Our target is a DUF2695 domain-containing protein from Hymenobacter.

Here is its sequence: MLAATEHPRRPTLSPLLRQPQRAALLANLPLTTEQLAELFDYLDQRLSTHSCDDTLGHTRCFAAAQGVAFEPLRQFLSRHGGRCDCAVRAKVQEQYAGIL

And here is the starting nanobody: QVQLVESGGGLVQAGGSLRLSCAASGNLDNVLSMGWYRQTPGSQRELVATIASRIFFKAGNTNYVDSVKGRFTISGDNAKNTVYLQMSSLKPEDTAVYYCNLIKLPPNGHSYYQYWGQGTQVTVSS

The predicted pose of the binder on its target:
Amino acid sequence: MLAATEHPRRPTLSPLLRQPQRAALLANLPLTTEQLAELFDYLDQRLSTHSCDDTLGHTRCFAAAQGVAFEPLRQFLSRHGGRCDCAVRAKVQEQYAGIL
Amino acid sequence: QVQLVESGGGLVQAGGSLRLSCAASGNLDNVLSMGWYRQTPGSQRELVATIASRIFFKAGNTNYVDSVKGRFTISGDNAKNTVYLQMSSLKPEDTAVYYCNLIKLPPNGHSYYQYWGQGTQVTVSS
């Protein structure tokens, strides 16, 4: 039996209420959803060998390598609580879990 | 020091093809990516395509600006430290100076070094 009661909310929300929340998370992304998933994977790799220095240093390297404009990416991540590389992994990745 | 030497530019008719090459030399430790940018007079350099190291990017290591998707292909030859841009179905709007770009990680891993070639002219006539 799979984890039948994994979500904290019961009863479940209607599909229409979930749809606006999902749509808001996908709106106005400064990069593709594929690139966002790649960013999380990249940060997992980099943070395993070079810890977070309370900046978006690894994220900036990712943006340069992928040709993504950094300032729009920084603003997007900041709005989601990602003001440094470890916060991006801890906070932003969680918000996009199951969507990417 | 890193040196990048582009070649393969020239004049081509619309609908034609060109293949650009960029050979990298010097200290190539920790190259994160290479890529191609282009620029017309009075504008900023625009991304065309990137190819990132599979050491750092396990899935999906290429990226293209929308205007060239399906027409341009970036590829690399690690044995020659060279990247290529195969351009097909060329349009007059593709006329620009094309610059090779290389990104390296420094030892600390939290910023990057960026290097540029001298550029090669691509001119697409109607």
């Amino acid at each position: 039996m799979l984890a039948a009661t994994e979500h904290p909310r019961r009863p479940t929300l209607s599909p229409l209420l979930r749809q606006p929340q999902r749509a808001a998370l996908l709106a106005n992304l400064p990069l593709t959803t594929e690139q966002l998933a790649e960013l999380f994977d990249y940060l997992d790799q980099r943070l395993s060998t070079h810890s977070c220095d309370d900046t978006l240093g690894h994220t900036r390297c990712f943006a340069a390598a992928q040709g993504v404009a950094f300032e729009p990416l920084r603003q997007f991540l900041s709005r989601h609580g990602g003001r440094c590389d470890c916060a991006v992994r801890a906070k932003v990745q969680e918000q996009y879990a199951g969507i990417l | 020091q890193v040196q990048l030497v582009e070649s393969g530019g020239g004049l081509v008719q619309a609908g034609g093809s060109l293949r650009l090459s960029c050979a990298a030399s010097g200290n190539l430790d920790n190259v994160l990516s290479m890529g191609w940018y282009r620029q017309t007079p009075g504008s900023q350099r625009e991304l065309v395509a990137t190819i990132a190291s599979r050491i750092f990017f396990k899935a999906g290591n290429t990226n293209y600006v929308d205007s060239v998707k399906g027409r341009f292909t970036i590829s690399g030859d690690n044995a020659k430290n060279t990247v290529y841009l195969q351009m097909s179905s060329l349009k007059p709007e593709d006329t620009a100076v094309y610059y090779c770009n290389l990104i390296k990680l420094p030892p600390n891993g939290h910023s990057y070094y960026q290097y540029w070639g001298q550029g090669t002219q691509v001119t697409v006539s109607s």

Every structure and outcome you will hear about is a computed prediction, untested by experiment.

We begin with F57N in the binder's CDR2, numbering sequentially along each chain, and the modelled interaction gets weaker. The phenylalanine lies against target Y42, F62, A65 and Q66, whereas asparagine only grazes target D41 and Q45. Binder F56 takes over part of the vacated patch, but a small amide seems a poor substitute on such a hydrophobic surface. The starting design remains our baseline, the best design so far.

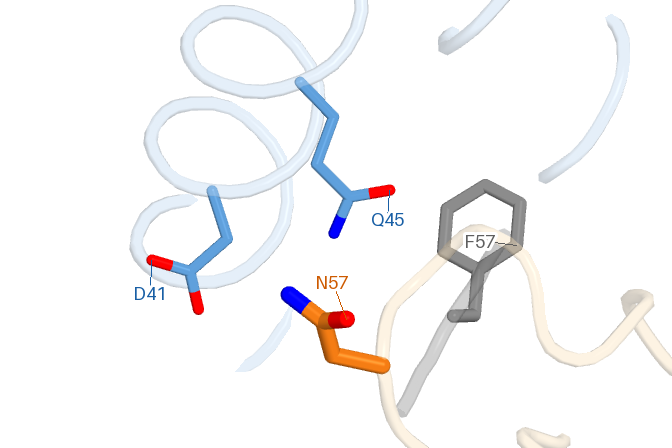
F57N near target D41 and Q45, with the old binder laid onto the new pose, the old side chain gray, the new one orange and target residues blue. Each close-up shows one of several predicted models, with close polar atoms joined by dashes; only those that persist from model to model count as bonds in the text.

In CDR3, Y112T brings a large predicted loss. The tyrosine covers R60, C61 and A64 on a target helix, and with threonine the binder cannot be placed reliably. A short, branched side chain probably cannot span that surface, so we keep tyrosine.

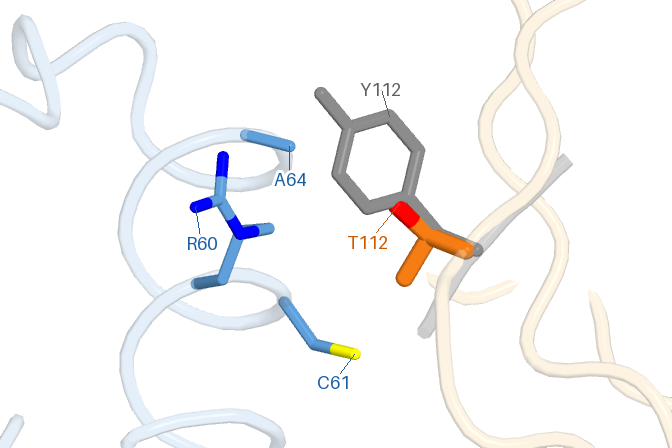
Y112T laid onto the earlier design's pose, with target R60, C61 and A64.

At the same position, Y112G ranks far worse than the baseline. Glycine leaves no side chain to rest on target R60, C61 and A64, and no dependable complex emerges. It may also loosen the loop.

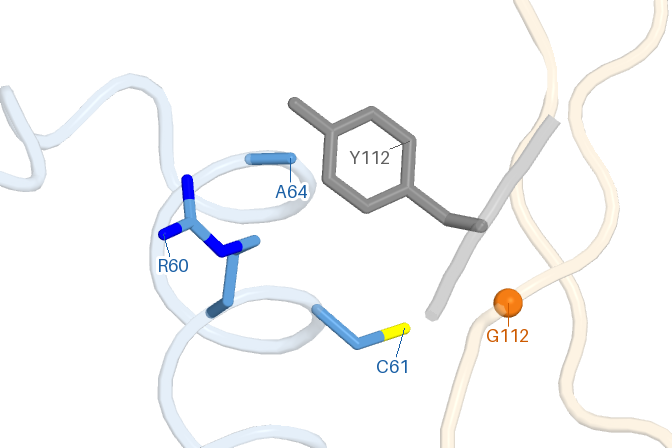
Y112G beside target R60, C61 and A64.

With A59G, back in CDR2, predicted affinity falls sharply. The alanine merely brushes target E38, yet the mutant has no convincing binding mode. So light a contact does not explain the loss; perhaps alanine restrains the backbone in a useful shape.

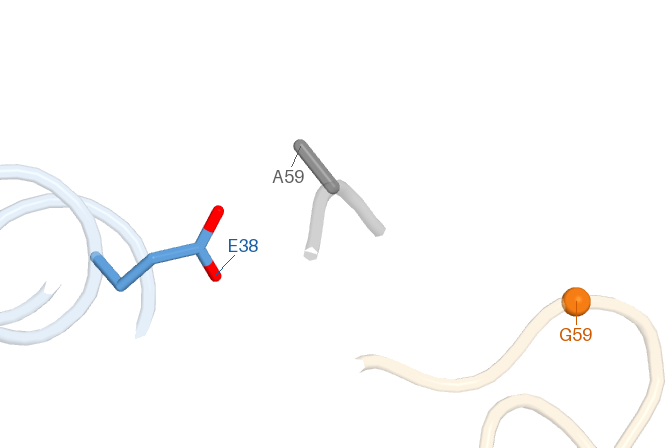
A59G superimposed on the earlier design's pose, near target E38.

The double mutant L32P+T50S is predicted to be deleterious. In CDR1, L32 sits against target C61 and A65, while proline hardly reaches C61. In CDR2, T50 skims target A65, Q66 and G67, and serine skims only A65. Binder N63 also loses its hydrogen bond to target Q35, although binder H110 gains contacts with target D53 and G57. Lost leucine packing is a plausible cause, but we cannot separate the substitutions, and neither is kept.

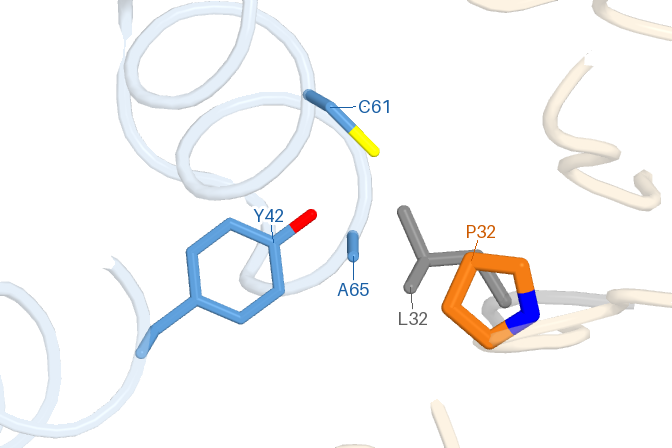
L32P with target Y42, C61 and A65.

Now Y112H, which makes the modelled interaction much weaker. Histidine offers a ring in place of the one lying on target R60, C61 and A64, but the binder's placement is again uncertain. Taken with threonine and glycine, this suggests that the site needs tyrosine's broad face, and that a smaller, more polar ring falls short.

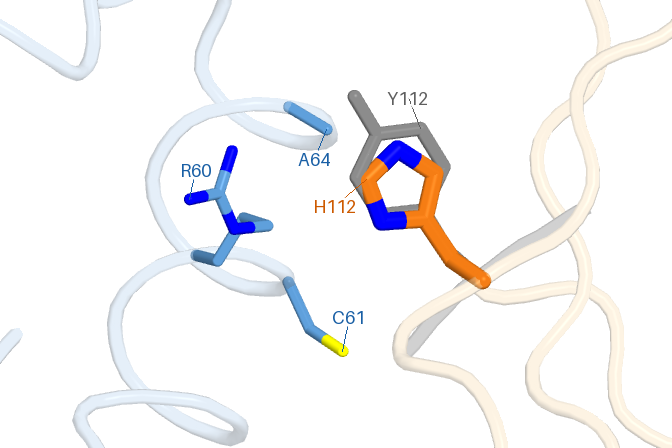
Y112H overlaid on the earlier design's pose, alongside target R60, C61 and A64.

With G109P in CDR3, predicted affinity rises. The glycine makes a backbone hydrogen bond to target H58. Proline preserves that bond and adds packing against H50, in a target loop. Its ring also restricts the backbone, which may help hold CDR3 in a suitable shape. This mutant becomes the baseline.

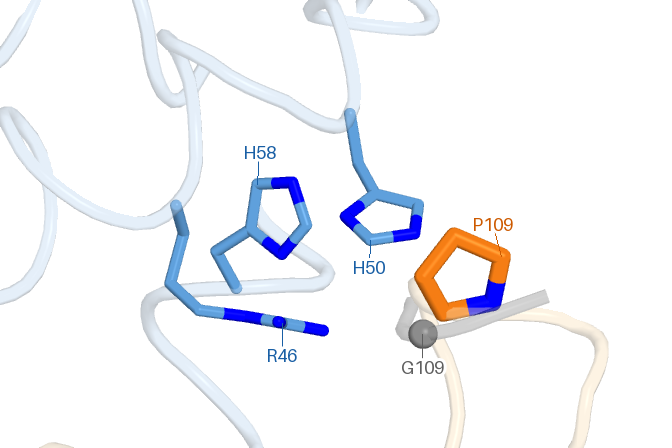
G109P with target R46, H50 and H58, the old binder laid onto the new pose.

On that background, R54T+L105Q ranks worse. Binder position 54, in CDR2, has no lasting target contact with either residue. In CDR3, L105 rests on target C61, whereas glutamine lies against target R46, and the whole binder shifts. New contacts form with target A65 and R46, but binder L32 leaves target C61, and binder F56 leaves target Y42 and R46. Replacing a hydrophobic contact may drive the rearrangement, though neither substitution is tested alone. Both are dropped.

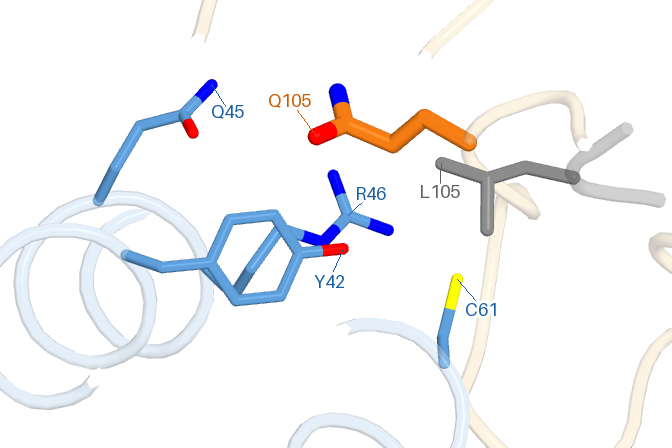
L105Q among target Y42, Q45, R46 and C61.

The CDR2 mutant S53G is predicted to be strongly deleterious. The serine has no consistent partner on the target, yet glycine leaves the complex without a trustworthy arrangement. The contacts offer no explanation, though, as with A59G, extra loop flexibility is a possibility.

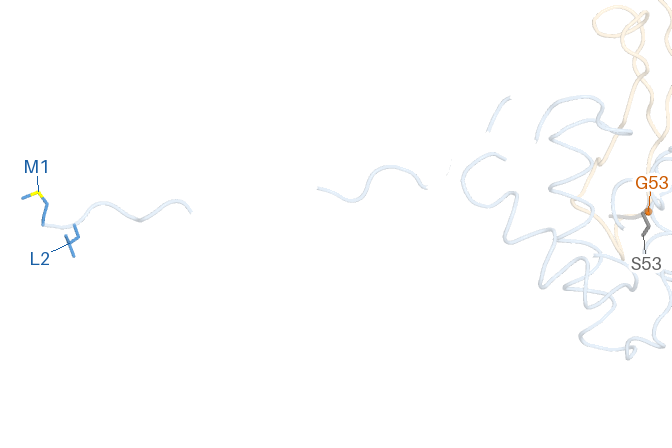
S53G with target M1 and L2.

Next comes R54S+H110Y, a predicted gain. Binder position 54 still makes no steady contact. In CDR3, H110 packs against target D53, G57 and H58, with hydrogen bonds to H58 and the backbone of target S51. Tyrosine keeps the S51 bond, gives up the H58 bond and the G57 contact, and spreads across target H50, S51, D53 and H58. Binder S33 also gains a hydrogen bond to the backbone of target A65. A larger ring with a polar tip plausibly suits this site, although we cannot assign it the credit alone. Both substitutions enter the baseline.

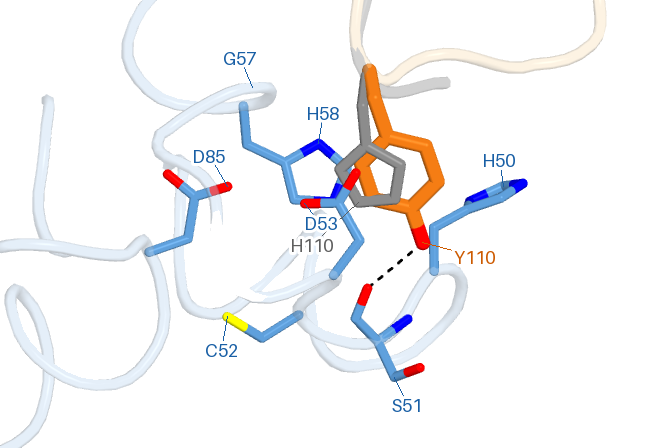
H110Y with nearby target residues, including H50, S51, D53 and H58.

One residue along, S111E weakens the modelled interaction greatly. The serine just touches target C61, and with glutamate no reliable pose is found. A longer, charged side chain may be hard to accommodate between binder Y110 and Y112, but that is conjecture. Serine stays.

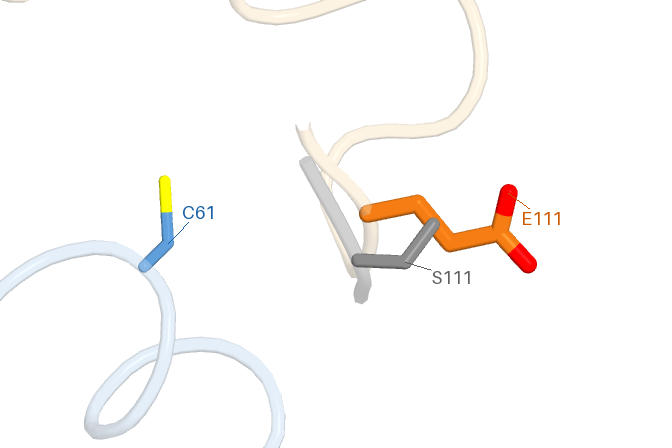
S111E next to target C61.

For K58R+I103V we see a large predicted loss. In CDR2, K58 forms a salt bridge with target D41 and a backbone hydrogen bond to target E38; arginine retains both and adds packing on E38. In CDR3, isoleucine and valine each meet target A64. Binder L32 loses contact with target Y42, but these changes hardly account for so steep a drop. The baseline stands.

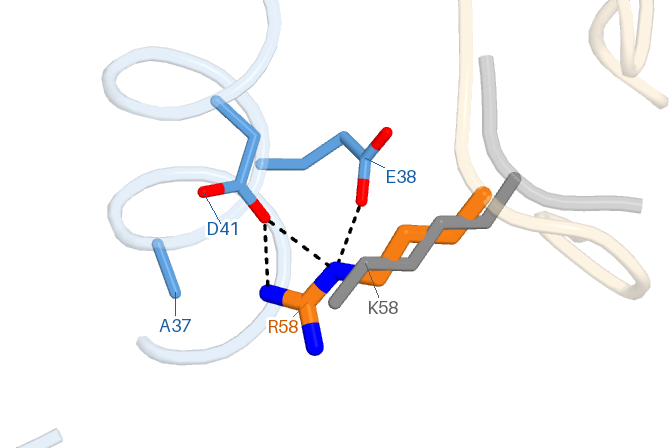
K58R facing target A37, E38 and D41.

On its own, I103V ranks worse than the baseline. Valine keeps the contact with target A64 and adds A65, while binder L32 again parts from target Y42, so the shorter side chain may subtly reseat the binder. Since the double mutant loses more, K58R probably carries a cost too, at least alongside valine. We keep isoleucine.

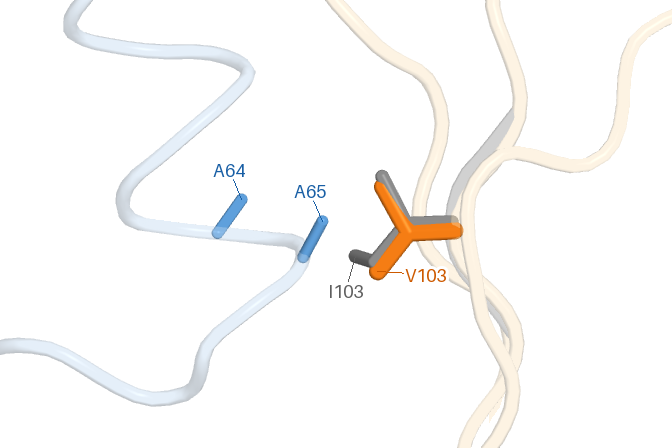
I103V against target A64 and A65.

With F57A, predicted affinity falls. In the current baseline, this CDR2 ring contacts target E38, Y42, F62 and A65, whereas alanine meets only target D41. Binder F56 leaves target R46 for F62, A65 and Q66. As with asparagine, the neighbouring ring appears to fill in without making up the difference.

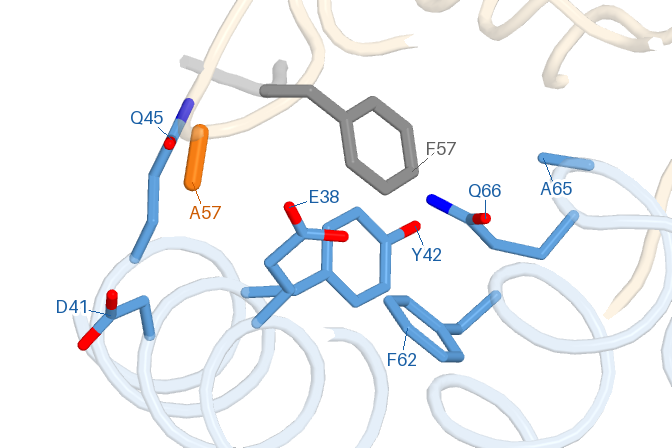
F57A with surrounding target residues, including D41, Y42, F62 and A65.

At that neighbouring position, F56D is predicted to be deleterious. The phenylalanine leans on target R46. You might expect aspartate to form a salt bridge there, but it makes no stable target contact. Binder N61 gains a hydrogen bond to target E38, while binder F57 loses its packing on that residue. This spot seems to reward a broad nonpolar surface over a complementary charge.

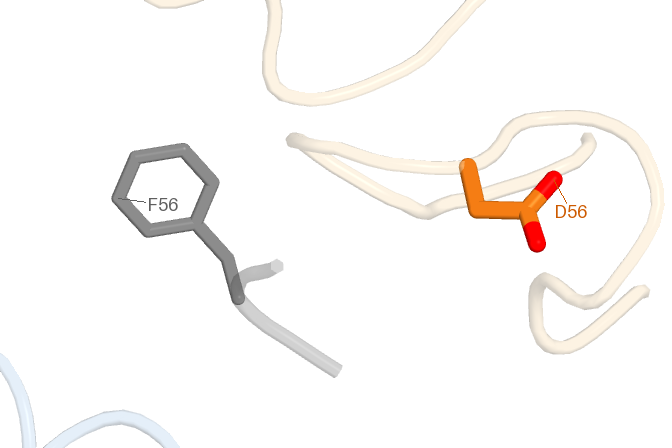
F56D with the old binder laid onto the new pose and no target residue close enough to draw.

Back in CDR3, Y110F gives a weaker modelled interaction. Without the hydroxyl, the hydrogen bond to the backbone of target S51 disappears. The ring stays on target D53 and H58 but exchanges H50 and S51 for G57, and binder P109 loses its backbone bond to target H58. Histidine and tyrosine both bond to S51, which suggests that a donor here helps position the loop. Tyrosine is retained.

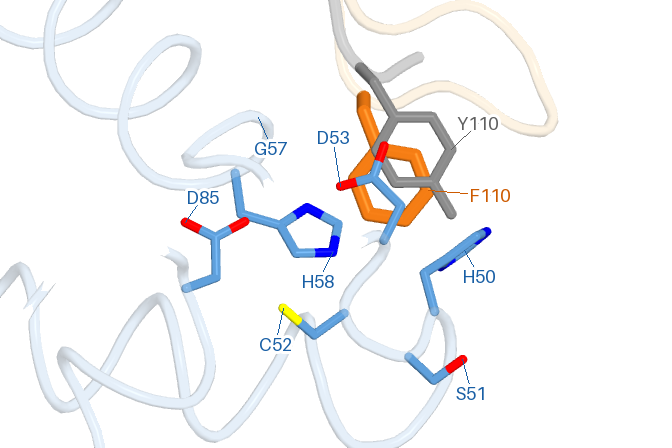
F110 after the Y110F substitution, near target H50, S51, D53, G57 and H58.

The mutant F57L also carries a predicted loss. Leucine holds on to target Y42 and F62 but loses E38 and A65. In addition, binder L32 comes away from target Y42, and binder F56 from target R46. With asparagine, alanine and leucine all behind phenylalanine, the size and flat shape of the ring probably matter as well as its hydrophobicity.

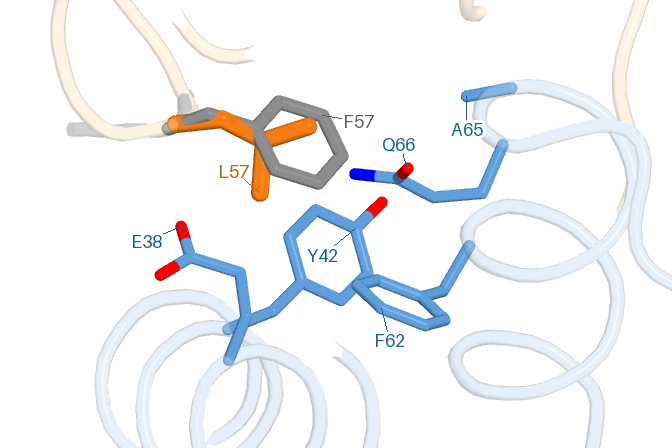
F57L amid target E38, Y42, F62, A65 and Q66.

With P106A in CDR3, the modelled interaction gets stronger. Neither proline nor alanine touches the target consistently, so the effect looks indirect. Binder P109 switches its backbone hydrogen bond from target H58 to R46, and binder I103 adds packing on target A65. Meanwhile, binder L32 loses target Y42 and binder F56 loses target R46. Removing proline may let the loop settle differently, although these exchanges do not clearly explain the gain. We keep the substitution.

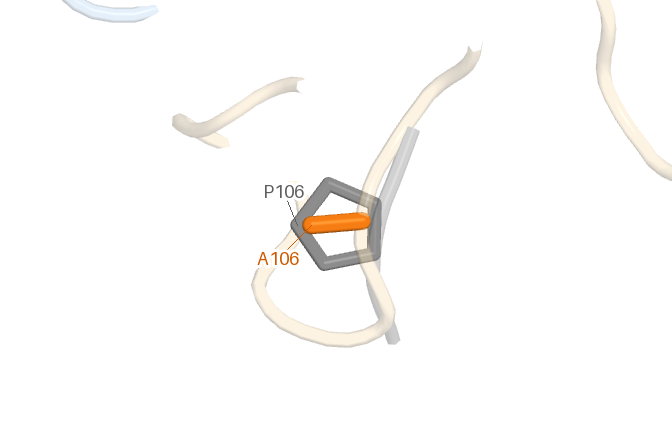
P106A, with no target residue near enough to be shown.

That makes G109P+R54S+H110Y+P106A our best design overall. It ranks far better than the start, and its interface is predicted with confidence.

Here is its sequence: QVQLVESGGGLVQAGGSLRLSCAASGNLDNVLSMGWYRQTPGSQRELVATIASSIFFKAGNTNYVDSVKGRFTISGDNAKNTVYLQMSSLKPEDTAVYYCNLIKLAPNPYSYYQYWGQGTQVTVSS

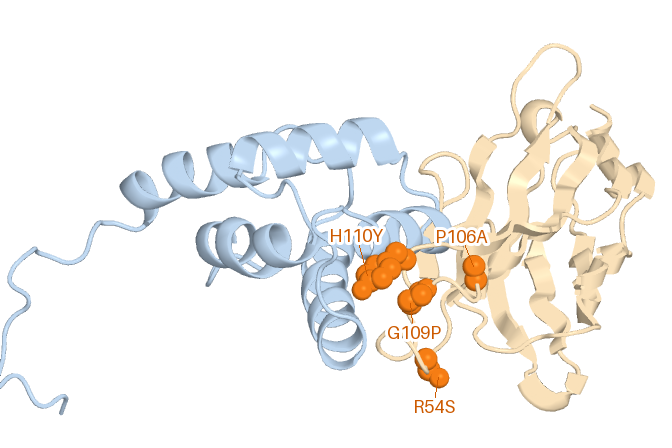
The whole final complex, with the target pale blue, the binder pale orange and side chains that differ from the start as orange spheres.

So what does this target want from a binder? Along its helices, the predictions favor large aromatic side chains: binder F57 against target Y42, F62 and A65, binder F56 beside it, and binder Y112 across target R60, C61 and A64. Aliphatic residues at binder L32, I103 and L105 complete the cover of target C61, A64 and A65. Around this core sit polar links, including the salt bridge from binder K58 to target D41 and hydrogen bonds from binder S33 and N63 to the target backbone.

At the target loop bearing H50 and S51, the predictions favor proline at binder position 109 and a ring that can donate a hydrogen bond at 110, with alanine preferred over proline at 106. They argue against shrinking the aromatic anchors, shortening I103, placing acidic residues at binder positions 56 or 111, and introducing glycine at CDR2 positions 53 or 59, even though those residues scarcely meet the target.